# Side-chain preferences of a minibinder against FlbD

The target is flagellar protein FlbD from Actinomycetes.

Target sequence: MILVTRLNGPAFALNPDLVERADCTPDTVITLVDGTKYVIAESVPEFIELVRTYRASLISAAQRMEPTPEPVFDDDPDSDSADVTNVVPLHRKER

Starting minibinder: GPNYVIREIEFDGYTIIVRLFKDGSANAYLLDDNEILDYVPAPASEGKRLLKAGEVVEVRMNFEDEVRILRIEAKKDGSLAVEVRPAQ

A model of the two together, with the target as the first chain:
């Protein structure tokens, strides 16, 4: 959920996963996947930033919930991944 | 101030919001709570609508089961007036 603002009233929570599109007309009109439309005070760029920030915060929070992996003793010396396969650089590979 | 003048009125439980921007474009929304029931779209690209001081425009709005006319006036002092009347 992200917090968006009515043109002349209090904010409301919007589920950005239900948003199909946002149009500048010149206000921001949000169209949901079911065809419902809302007008909000945030500009289209501001709305995009709200959604991006929200999704980034979910990823950050999920990473903090993962169990810390056991420490791997990593004797991978090389990450010469000029080619990038993997990860590691991992790369490890046998060499 | 802001880049627009705004006028909000309540009519029959609905909210009508009209905004006039510095570039002369204008829009109007008919809302039930937060949901748009109808609106006058802003001009696309070349078709931007200009409402000059002293001008009046009338637009049709669909109030669910009936149509009404919004009379929108840009007064010479820079304010907006909005009235609702029956279409027929």
């Amino acid at each position: 959920m992200i917090l968006v603002t009515r043109l002349n009233g209090p904010a409301f929570a919007l589920n950005p996963d239900l948003v199909e599109r946002a149009d500048c007309t010149p206000d921001t009109v949000i169209t949901l996947v079911d065809g419902t439309k809302y007008v909000i005070a945030e500009s289209v760029p501001e709305f995009i930033e709200l959604v991006r920030t929200y999704r980034a915060s979910l990823i950050s929070a999920a990473q903090r919930m993962e169990p810390t992996p056991e420490p791997v003793f990593d004797d991978d010396p090389d990450s010469d991944s000029a080619d990038v396969t993997n990860v590691v650089p991992l790369h490890r590979k046998e060499r | 101030g802001p880049n627009y003048v705004i006028r909000e009125i309540e009519f029959d439980g609905y909210t009508i919001i009209v905004r006039l921007f510095k570039d002369g474009s204008a829009n109007a929304y008919l809302l039930d709570d937060n949901e748009i029931l109808d609106y006058v779209p802003a001009p696309a690209s070349e078709g931007k609508r200009l409402l000059k001081a002293g001008e009046v425009v009338e637009v049709r709005m669909n109030f669910e089961d009936e149509v009404r006319i919004l009379r929108i006036e840009a007064k010479k002092d820079g304010s907006l007036a909005v009235e609702v009347r029956p279409a027929q």

All structures and mutational effects described here come from prediction, and none has been measured.

## Strand 4 and its surroundings

The first mutant, Tyr39Met on binder strand 4, is computed to be strongly favorable relative to the starting design. The tyrosine has no consistent contact with FlbD, whereas the methionine just reaches target Val29. A flexible, unbranched side chain may fit here more easily than a ring, although so light a contact hardly explains the size of the gain. This mutant becomes the best design so far.

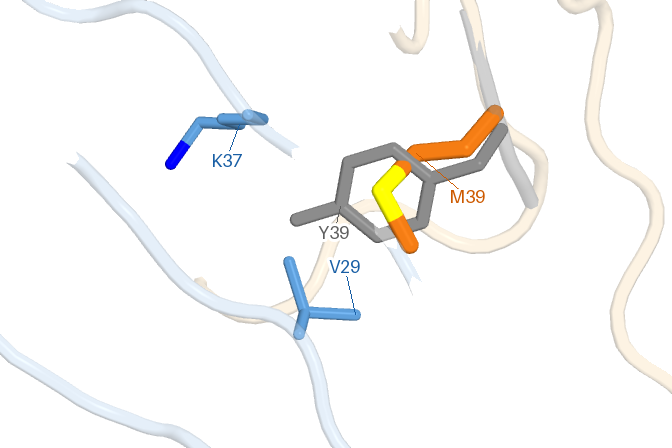
Tyr39Met near target Val29 and Lys37, with the old side chain in gray, the new one in orange and target residues in blue. Only one of the repeated predictions is pictured each time, with dashes for its possible hydrogen bonds; only those that persist from model to model count as bonds in the text.

On the same strand, Ile36Asn is expected to reduce affinity sharply. Binder Ile36 makes a main-chain hydrogen bond with target Lys37 and lies against the stretch from Lys37 to Val39. With asparagine, the binder can no longer be placed reliably on FlbD. A polar amide is probably a poor substitute for a nonpolar, β-branched side chain suited to strand pairing.

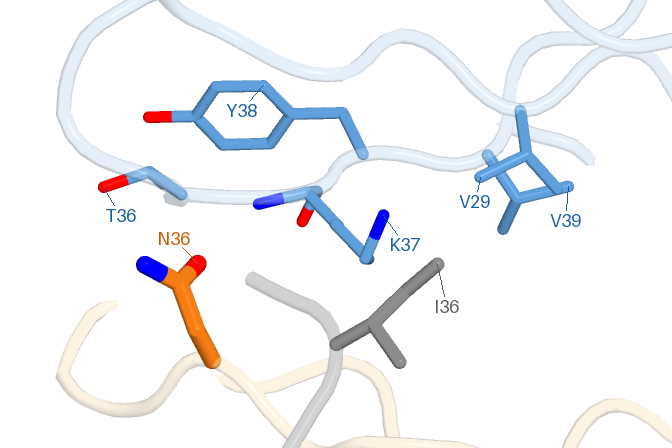
Ile36Asn superimposed on the earlier design's pose, with target Val29 and Thr36 to Val39.

Ile36Asp is also computed to be highly unfavorable, and its docking is just as uncertain. Keeping the isoleucine's position against target Tyr38 and Val39 would presumably mean stripping water from a carboxylate, which is costly. Isoleucine stays.

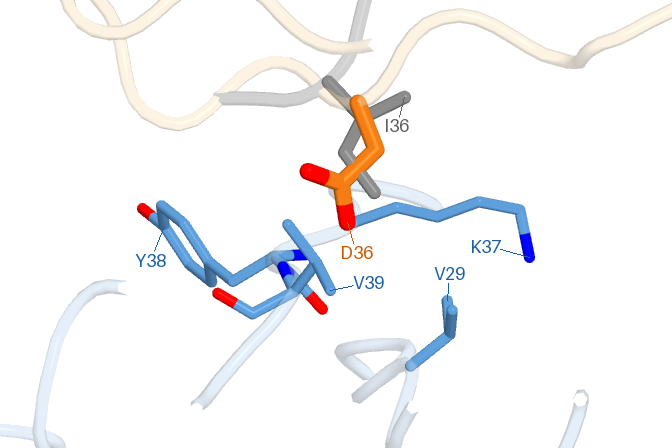
Ile36Asp overlaid on the earlier design's pose, beside target Val29, Lys37, Tyr38 and Val39.

The double mutant Ser25Val/Glu64Pro is expected to enhance affinity. On binder strand 3, the serine makes no lasting contact, but the valine rests against target Pro26, a natural partner for a small aliphatic group. Binder position 64 is in a loop and engages the target in neither form. The new packing is a plausible cause, but proline might also stiffen the loop, and the two effects cannot be separated. Both mutations are carried forward.

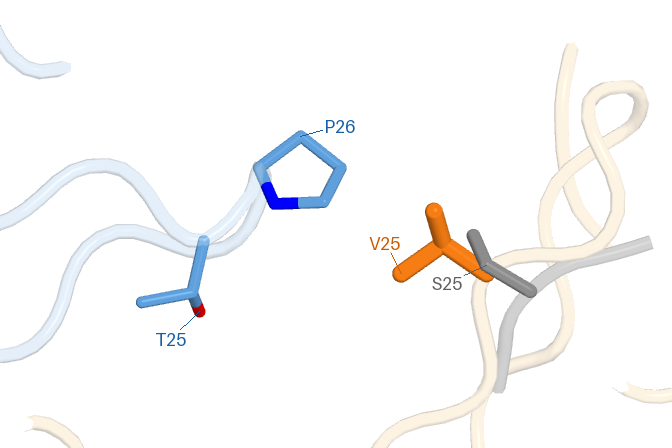
Ser25Val beside target Thr25 and Pro26.

Back on strand 4, Glu35His is computed to be unfavorable against this updated design. Both side chains lie against target Thr36 and Tyr38, and histidine even adds a hydrogen bond to Tyr38. The contacts do not explain the loss, which is a reminder that an extra hydrogen bond need not be a net gain.

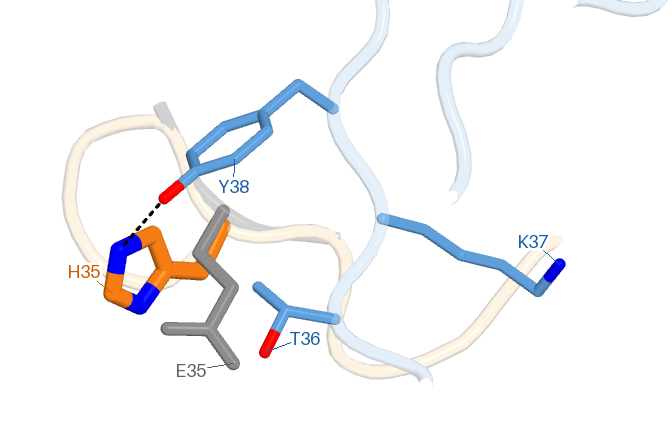
Glu35His with target Thr36, Lys37 and Tyr38.

A large reduction in affinity is expected from Met39Phe. In the best design so far, the methionine sits against target Val29, and phenylalanine fails to hold that contact. Since tyrosine also does much worse than methionine, the site seems to prefer a slender, adaptable chain to an aromatic ring.

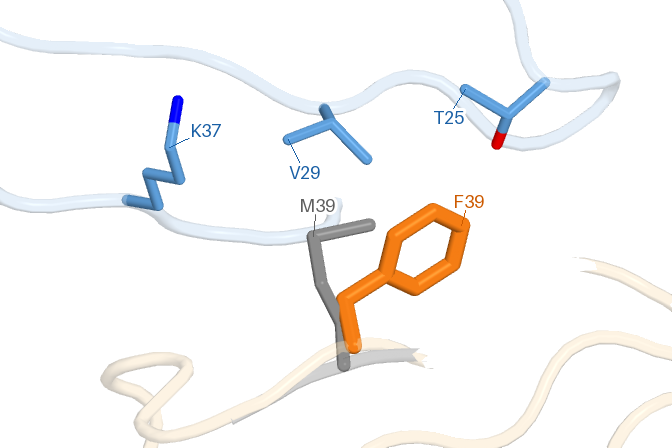
Met39Phe near target Thr25, Val29 and Lys37.

Reversing a charge with Glu35Arg is computed to be unfavorable. Arginine keeps the glutamate's contacts with target Thr36 and Tyr38, but elsewhere binder Arg19 loses its packing against target Asp27, and binder Phe21 comes away from target Pro26 and Asp27. Both replacements at position 35 remove a negative charge, so that charge may be useful, although no salt bridge accounts for it.

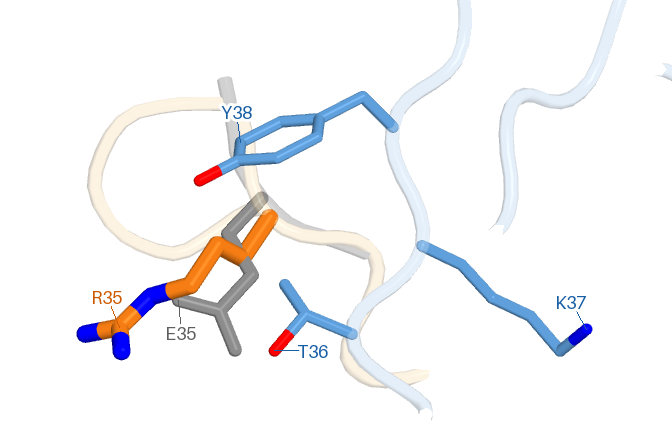
Glu35Arg alongside target Thr36, Lys37 and Tyr38.

Ile36Tyr is expected to reduce affinity greatly. Where isoleucine nestles along target Lys37 to Val39, tyrosine leaves the complex without a dependable arrangement. The ring has plenty of nonpolar surface, so size and shape probably matter here as well as polarity.

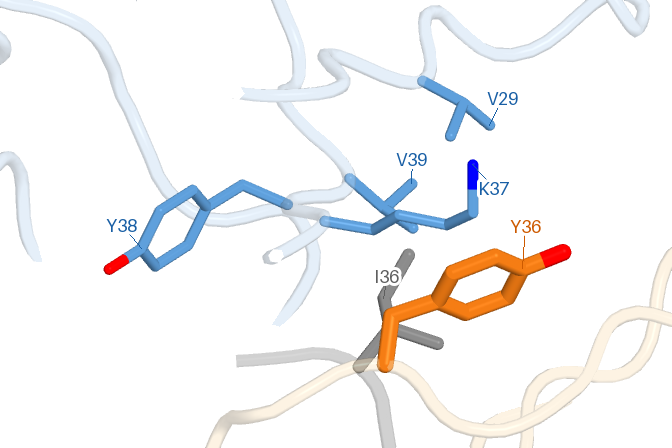
Ile36Tyr with target Val29, Lys37, Tyr38 and Val39.

## The sheet face and an adjoining loop

On binder strand 2, Phe21Ile is computed to be very unfavorable. The phenyl ring spans target Pro26 and Asp27, while isoleucine touches only Pro26. A new contact between binder Ile6 and target Leu7 does not make up the difference. This target loop appears to be better covered by a broad, flat side chain.

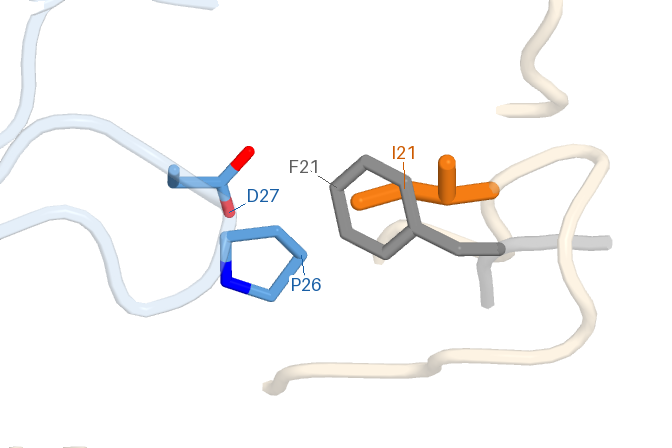
Phe21Ile beside target Pro26 and Asp27.

For Tyr29Lys, on strand 3, the expectation is a steep reduction in affinity. The tyrosine lies against target Leu7, Asp27 and Val39 and hydrogen-bonds to Asp27. Lysine instead forms a salt bridge with target Asp27 and hydrogen bonds with target Thr25. Other contacts shift too: binder Asn34 gains a main-chain hydrogen bond to target Val39, while binder Arg19 loses its packing against target Leu7 and Asp27. The polar gains apparently cannot repay the loss of a ring over nonpolar surface.

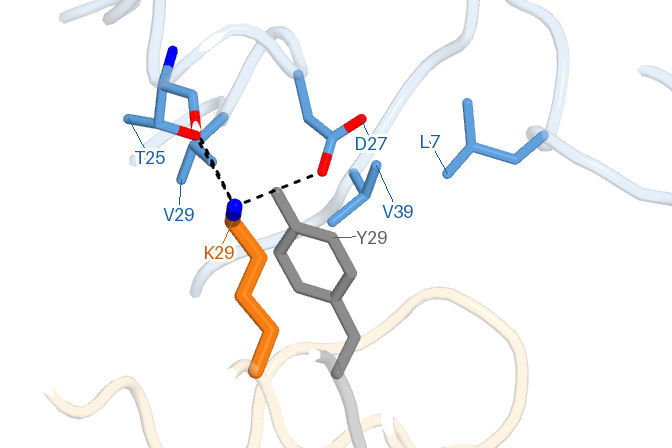
Tyr29Lys among target Leu7, Thr25, Asp27, Val29 and Val39.

Phe21Met/Asn27Phe is computed to be strongly unfavorable. Methionine gives up the old ring's hold on target Pro26 and Asp27. On binder strand 3, the new Phe27 reaches target Pro26 but cannot make the asparagine's hydrogen bonds to target Asp27 and the Thr25 backbone. Binder Val25 also loses touch with that proline. Either mutation could be responsible.

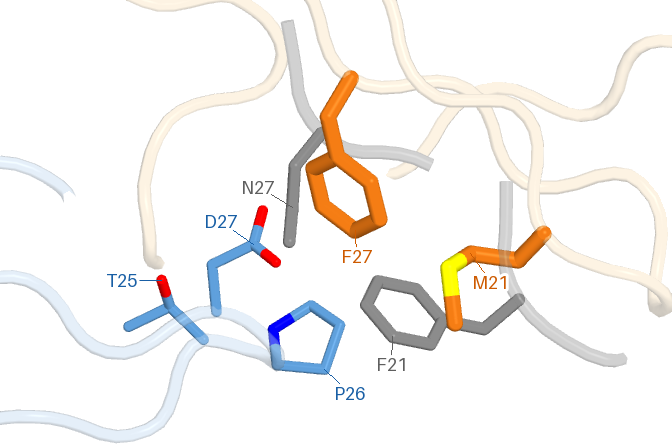
Phe21Met/Asn27Phe with target Thr25, Pro26 and Asp27.

In the binder loop leading into strand 4, Asn34Val is expected to reduce affinity severely. Asparagine fits against target Arg6, Phe12 and Tyr38, whereas the valine mutant has no well-defined placement. Aromatic neighbors might seem to invite a hydrophobic residue, but asparagine allows turn conformations that valine resists, and this loop may need one.

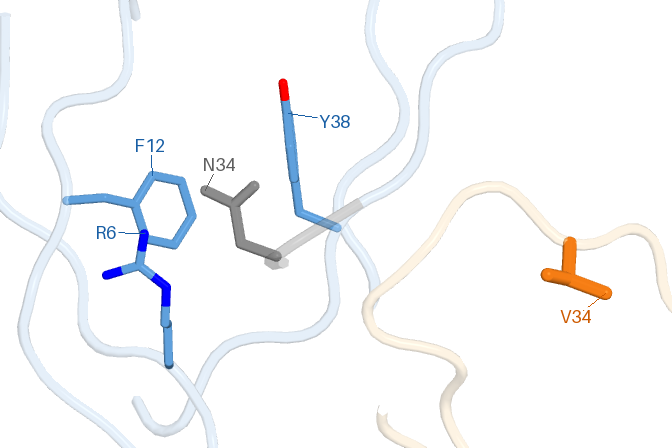
Asn34Val superimposed on the earlier design's pose, with target Arg6, Phe12 and Tyr38.

Arg19Tyr/Tyr29Lys is computed to be unfavorable. On binder strand 2, replacing arginine trades a salt bridge to target Asp27 and contact with Leu7 for a hydrogen bond to Asp27 and contact with Pro26. Binder Lys29 again pairs with target Asp27 and Thr25 and leaves Leu7 and Val39 behind. The penalty is smaller than for Tyr29Lys alone, perhaps because two positive side chains no longer compete for one carboxylate. Neither mutation is kept.

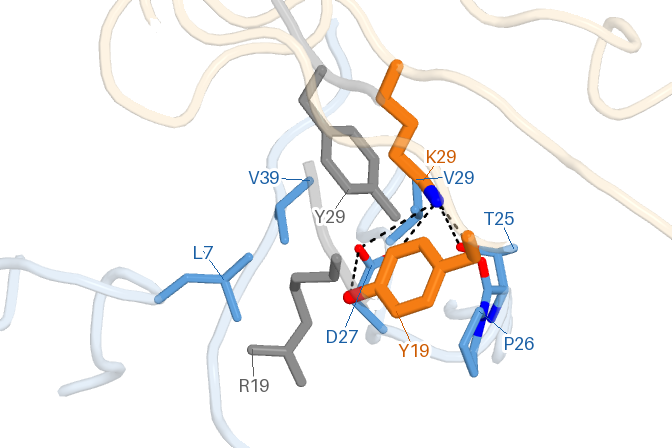
Arg19Tyr/Tyr29Lys with target Leu7, Thr25 to Asp27, Val29 and Val39.

With Asn27Glu, affinity is expected to be much reduced. The asparagine hydrogen-bonds to target Asp27 and the Thr25 backbone, while the mutant yields no trustworthy binding geometry. A charged glutamate cannot donate hydrogen bonds from its side chain and would probably repel the target's aspartate.

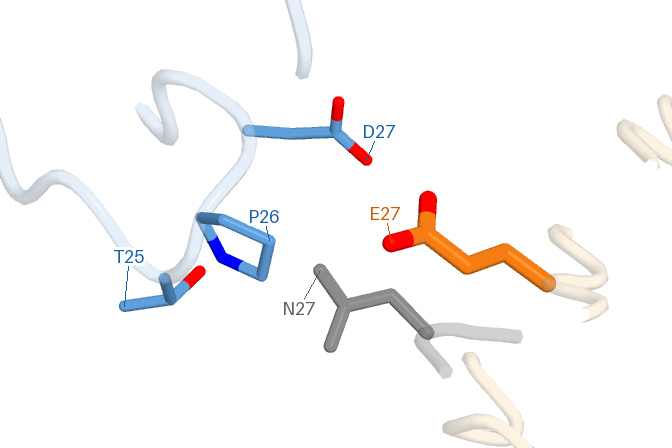
Asn27Glu near target Thr25, Pro26 and Asp27.

Leu20Arg, on strand 2, is computed to be favorable. Neither side chain has a persistent contact with FlbD, and the only interface change is that binder Arg19 loses its packing against target Asp27. The contacts leave this gain unexplained, though an effect on the binder's own surface or overall charge is possible. Arg20 joins the best design so far.

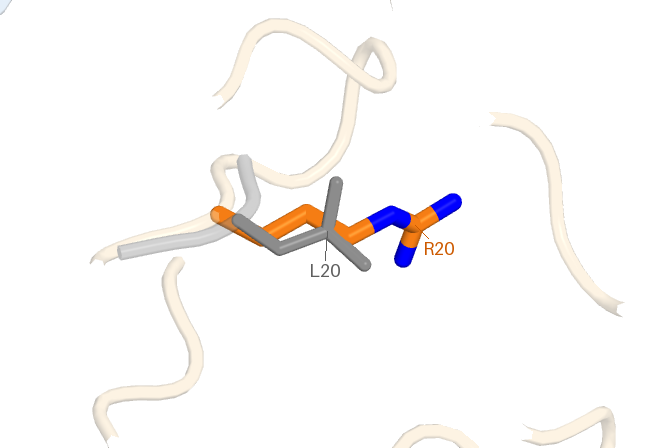
Leu20Arg on the binder, with no target residue near enough to be shown.

## Around target Val29 and Val39

Tyr29Phe is expected to enhance affinity. Removing the hydroxyl costs a hydrogen bond to target Asp27, but the ring still lies against target Leu7, Asp27 and Val39 and now reaches Val29 as well. Among several nearby shifts, target Arg6 exchanges a salt bridge with binder Asp33 for one with binder Glu8 and gains contact with binder Leu31. Together with the lysine mutants, this suggests that nonpolar coverage matters more here than polar bonding. Phe29 is retained.

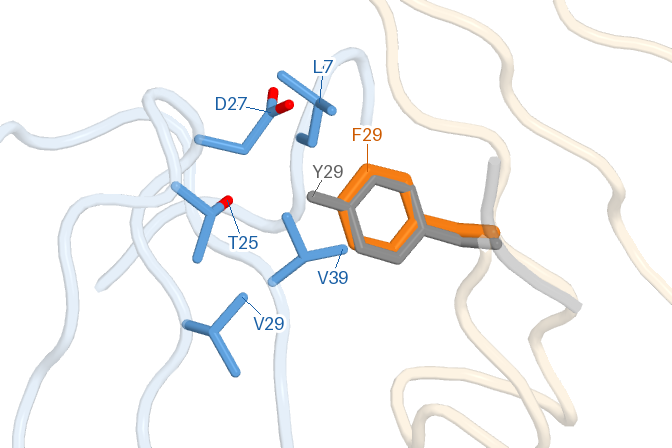
Tyr29Phe among target Leu7, Thr25, Asp27, Val29 and Val39.

Further along strand 3, Leu31Arg is computed to be highly unfavorable. Leucine touches target Arg6 and Val39, and with arginine the binder's position becomes uncertain. A likely reason is that the new positive charge would fall between another arginine and a nonpolar side chain.

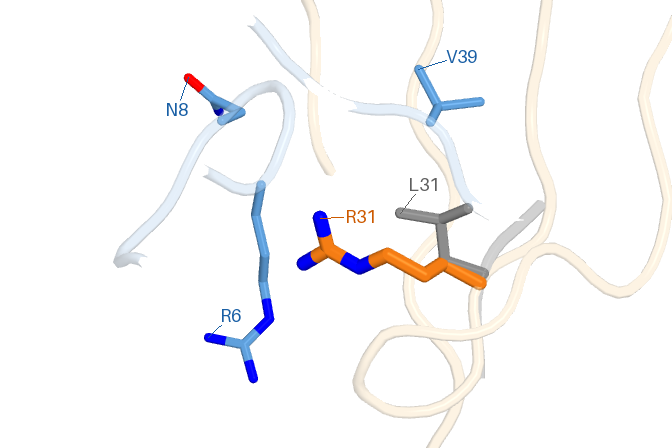
Leu31Arg near target Arg6, Asn8 and Val39.

Asn27Leu/Ile36Met is expected to reduce affinity by a wide margin. Leucine touches target Pro26 but forfeits the hydrogen bonds to Thr25 and Asp27. Methionine preserves the main-chain bond to target Lys37 and contact with Val29 and Lys37, yet loses Tyr38 and Val39. Both sites give something up, so the penalty cannot be assigned to either alone.

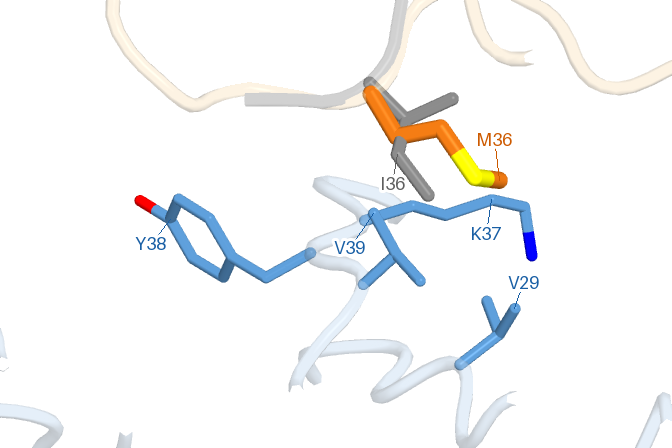
Ile36Met with target Val29, Lys37, Tyr38 and Val39.

The computed effect of Ile36Glu is strongly unfavorable. Isoleucine's fit against target Val29 and Lys37 to Val39 gives way to a complex that cannot be modelled with confidence. As with aspartate, a carboxylate seems ill suited to this largely nonpolar site, even on a longer side chain.

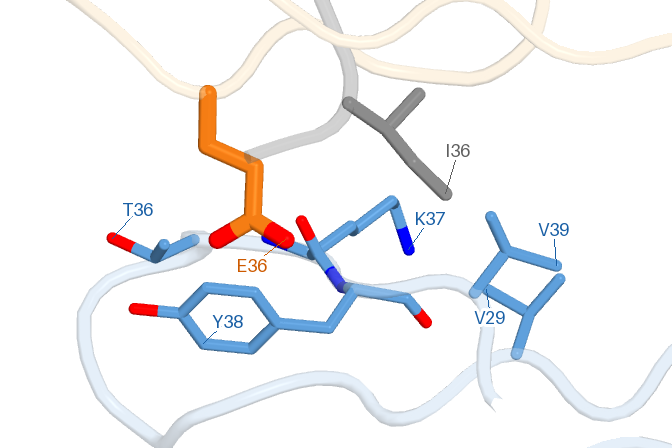
Ile36Glu overlaid on the earlier design's pose, with target Val29 and Thr36 to Val39.

## The whole interface

The best design overall is Leu20Arg/Ser25Val/Tyr29Phe/Tyr39Met/Glu64Pro. Its interface is predicted with confidence, and the mutations together are expected to enhance affinity greatly over the start.

Final sequence: GPNYVIREIEFDGYTIIVRRFKDGVANAFLLDDNEILDMVPAPASEGKRLLKAGEVVEVRMNFPDEVRILRIEAKKDGSLAVEVRPAQ

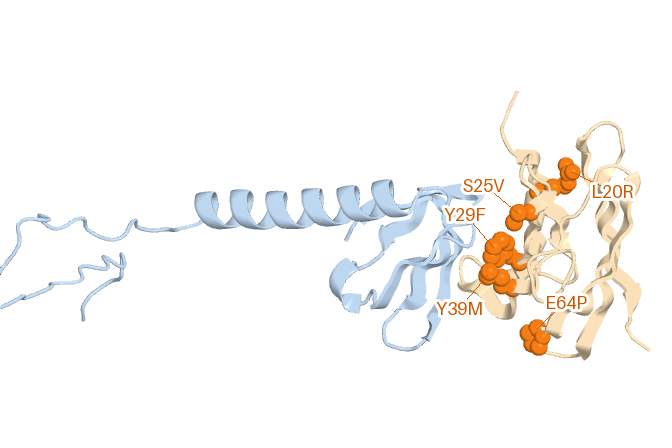
The final complex, with FlbD in pale blue, the binder in pale orange and the side chains that differ from the start as orange spheres.

The predictions favor a binder that covers target Leu7, Val29, Tyr38 and Val39 with well-fitted nonpolar side chains. On the binder, that means isoleucine at 36, where the backbone pairs with target Lys37, together with phenylalanine at 29, leucine at 31 and a flexible methionine at 39.

At the target loop from Thr25 to Asp27, they favor mixed chemistry: a small neutral amide at binder position 27 for hydrogen bonding, Arg19 for the salt bridge and a flat ring at 21. Elsewhere on the binder, Asn34 and Glu35 are preferred to the replacements tried. Val25 and Pro64 are supported only as a pair, and Arg20 is favored without a direct contact.

The changes predicted to be worth avoiding are a charge at binder position 29, 31 or 36, an amide at 36, an aromatic ring at 36 or 39, a β-branched residue at 21 or 34, and an acid at 27. In these models, an added hydrogen bond or salt bridge does not compensate for giving up good nonpolar packing.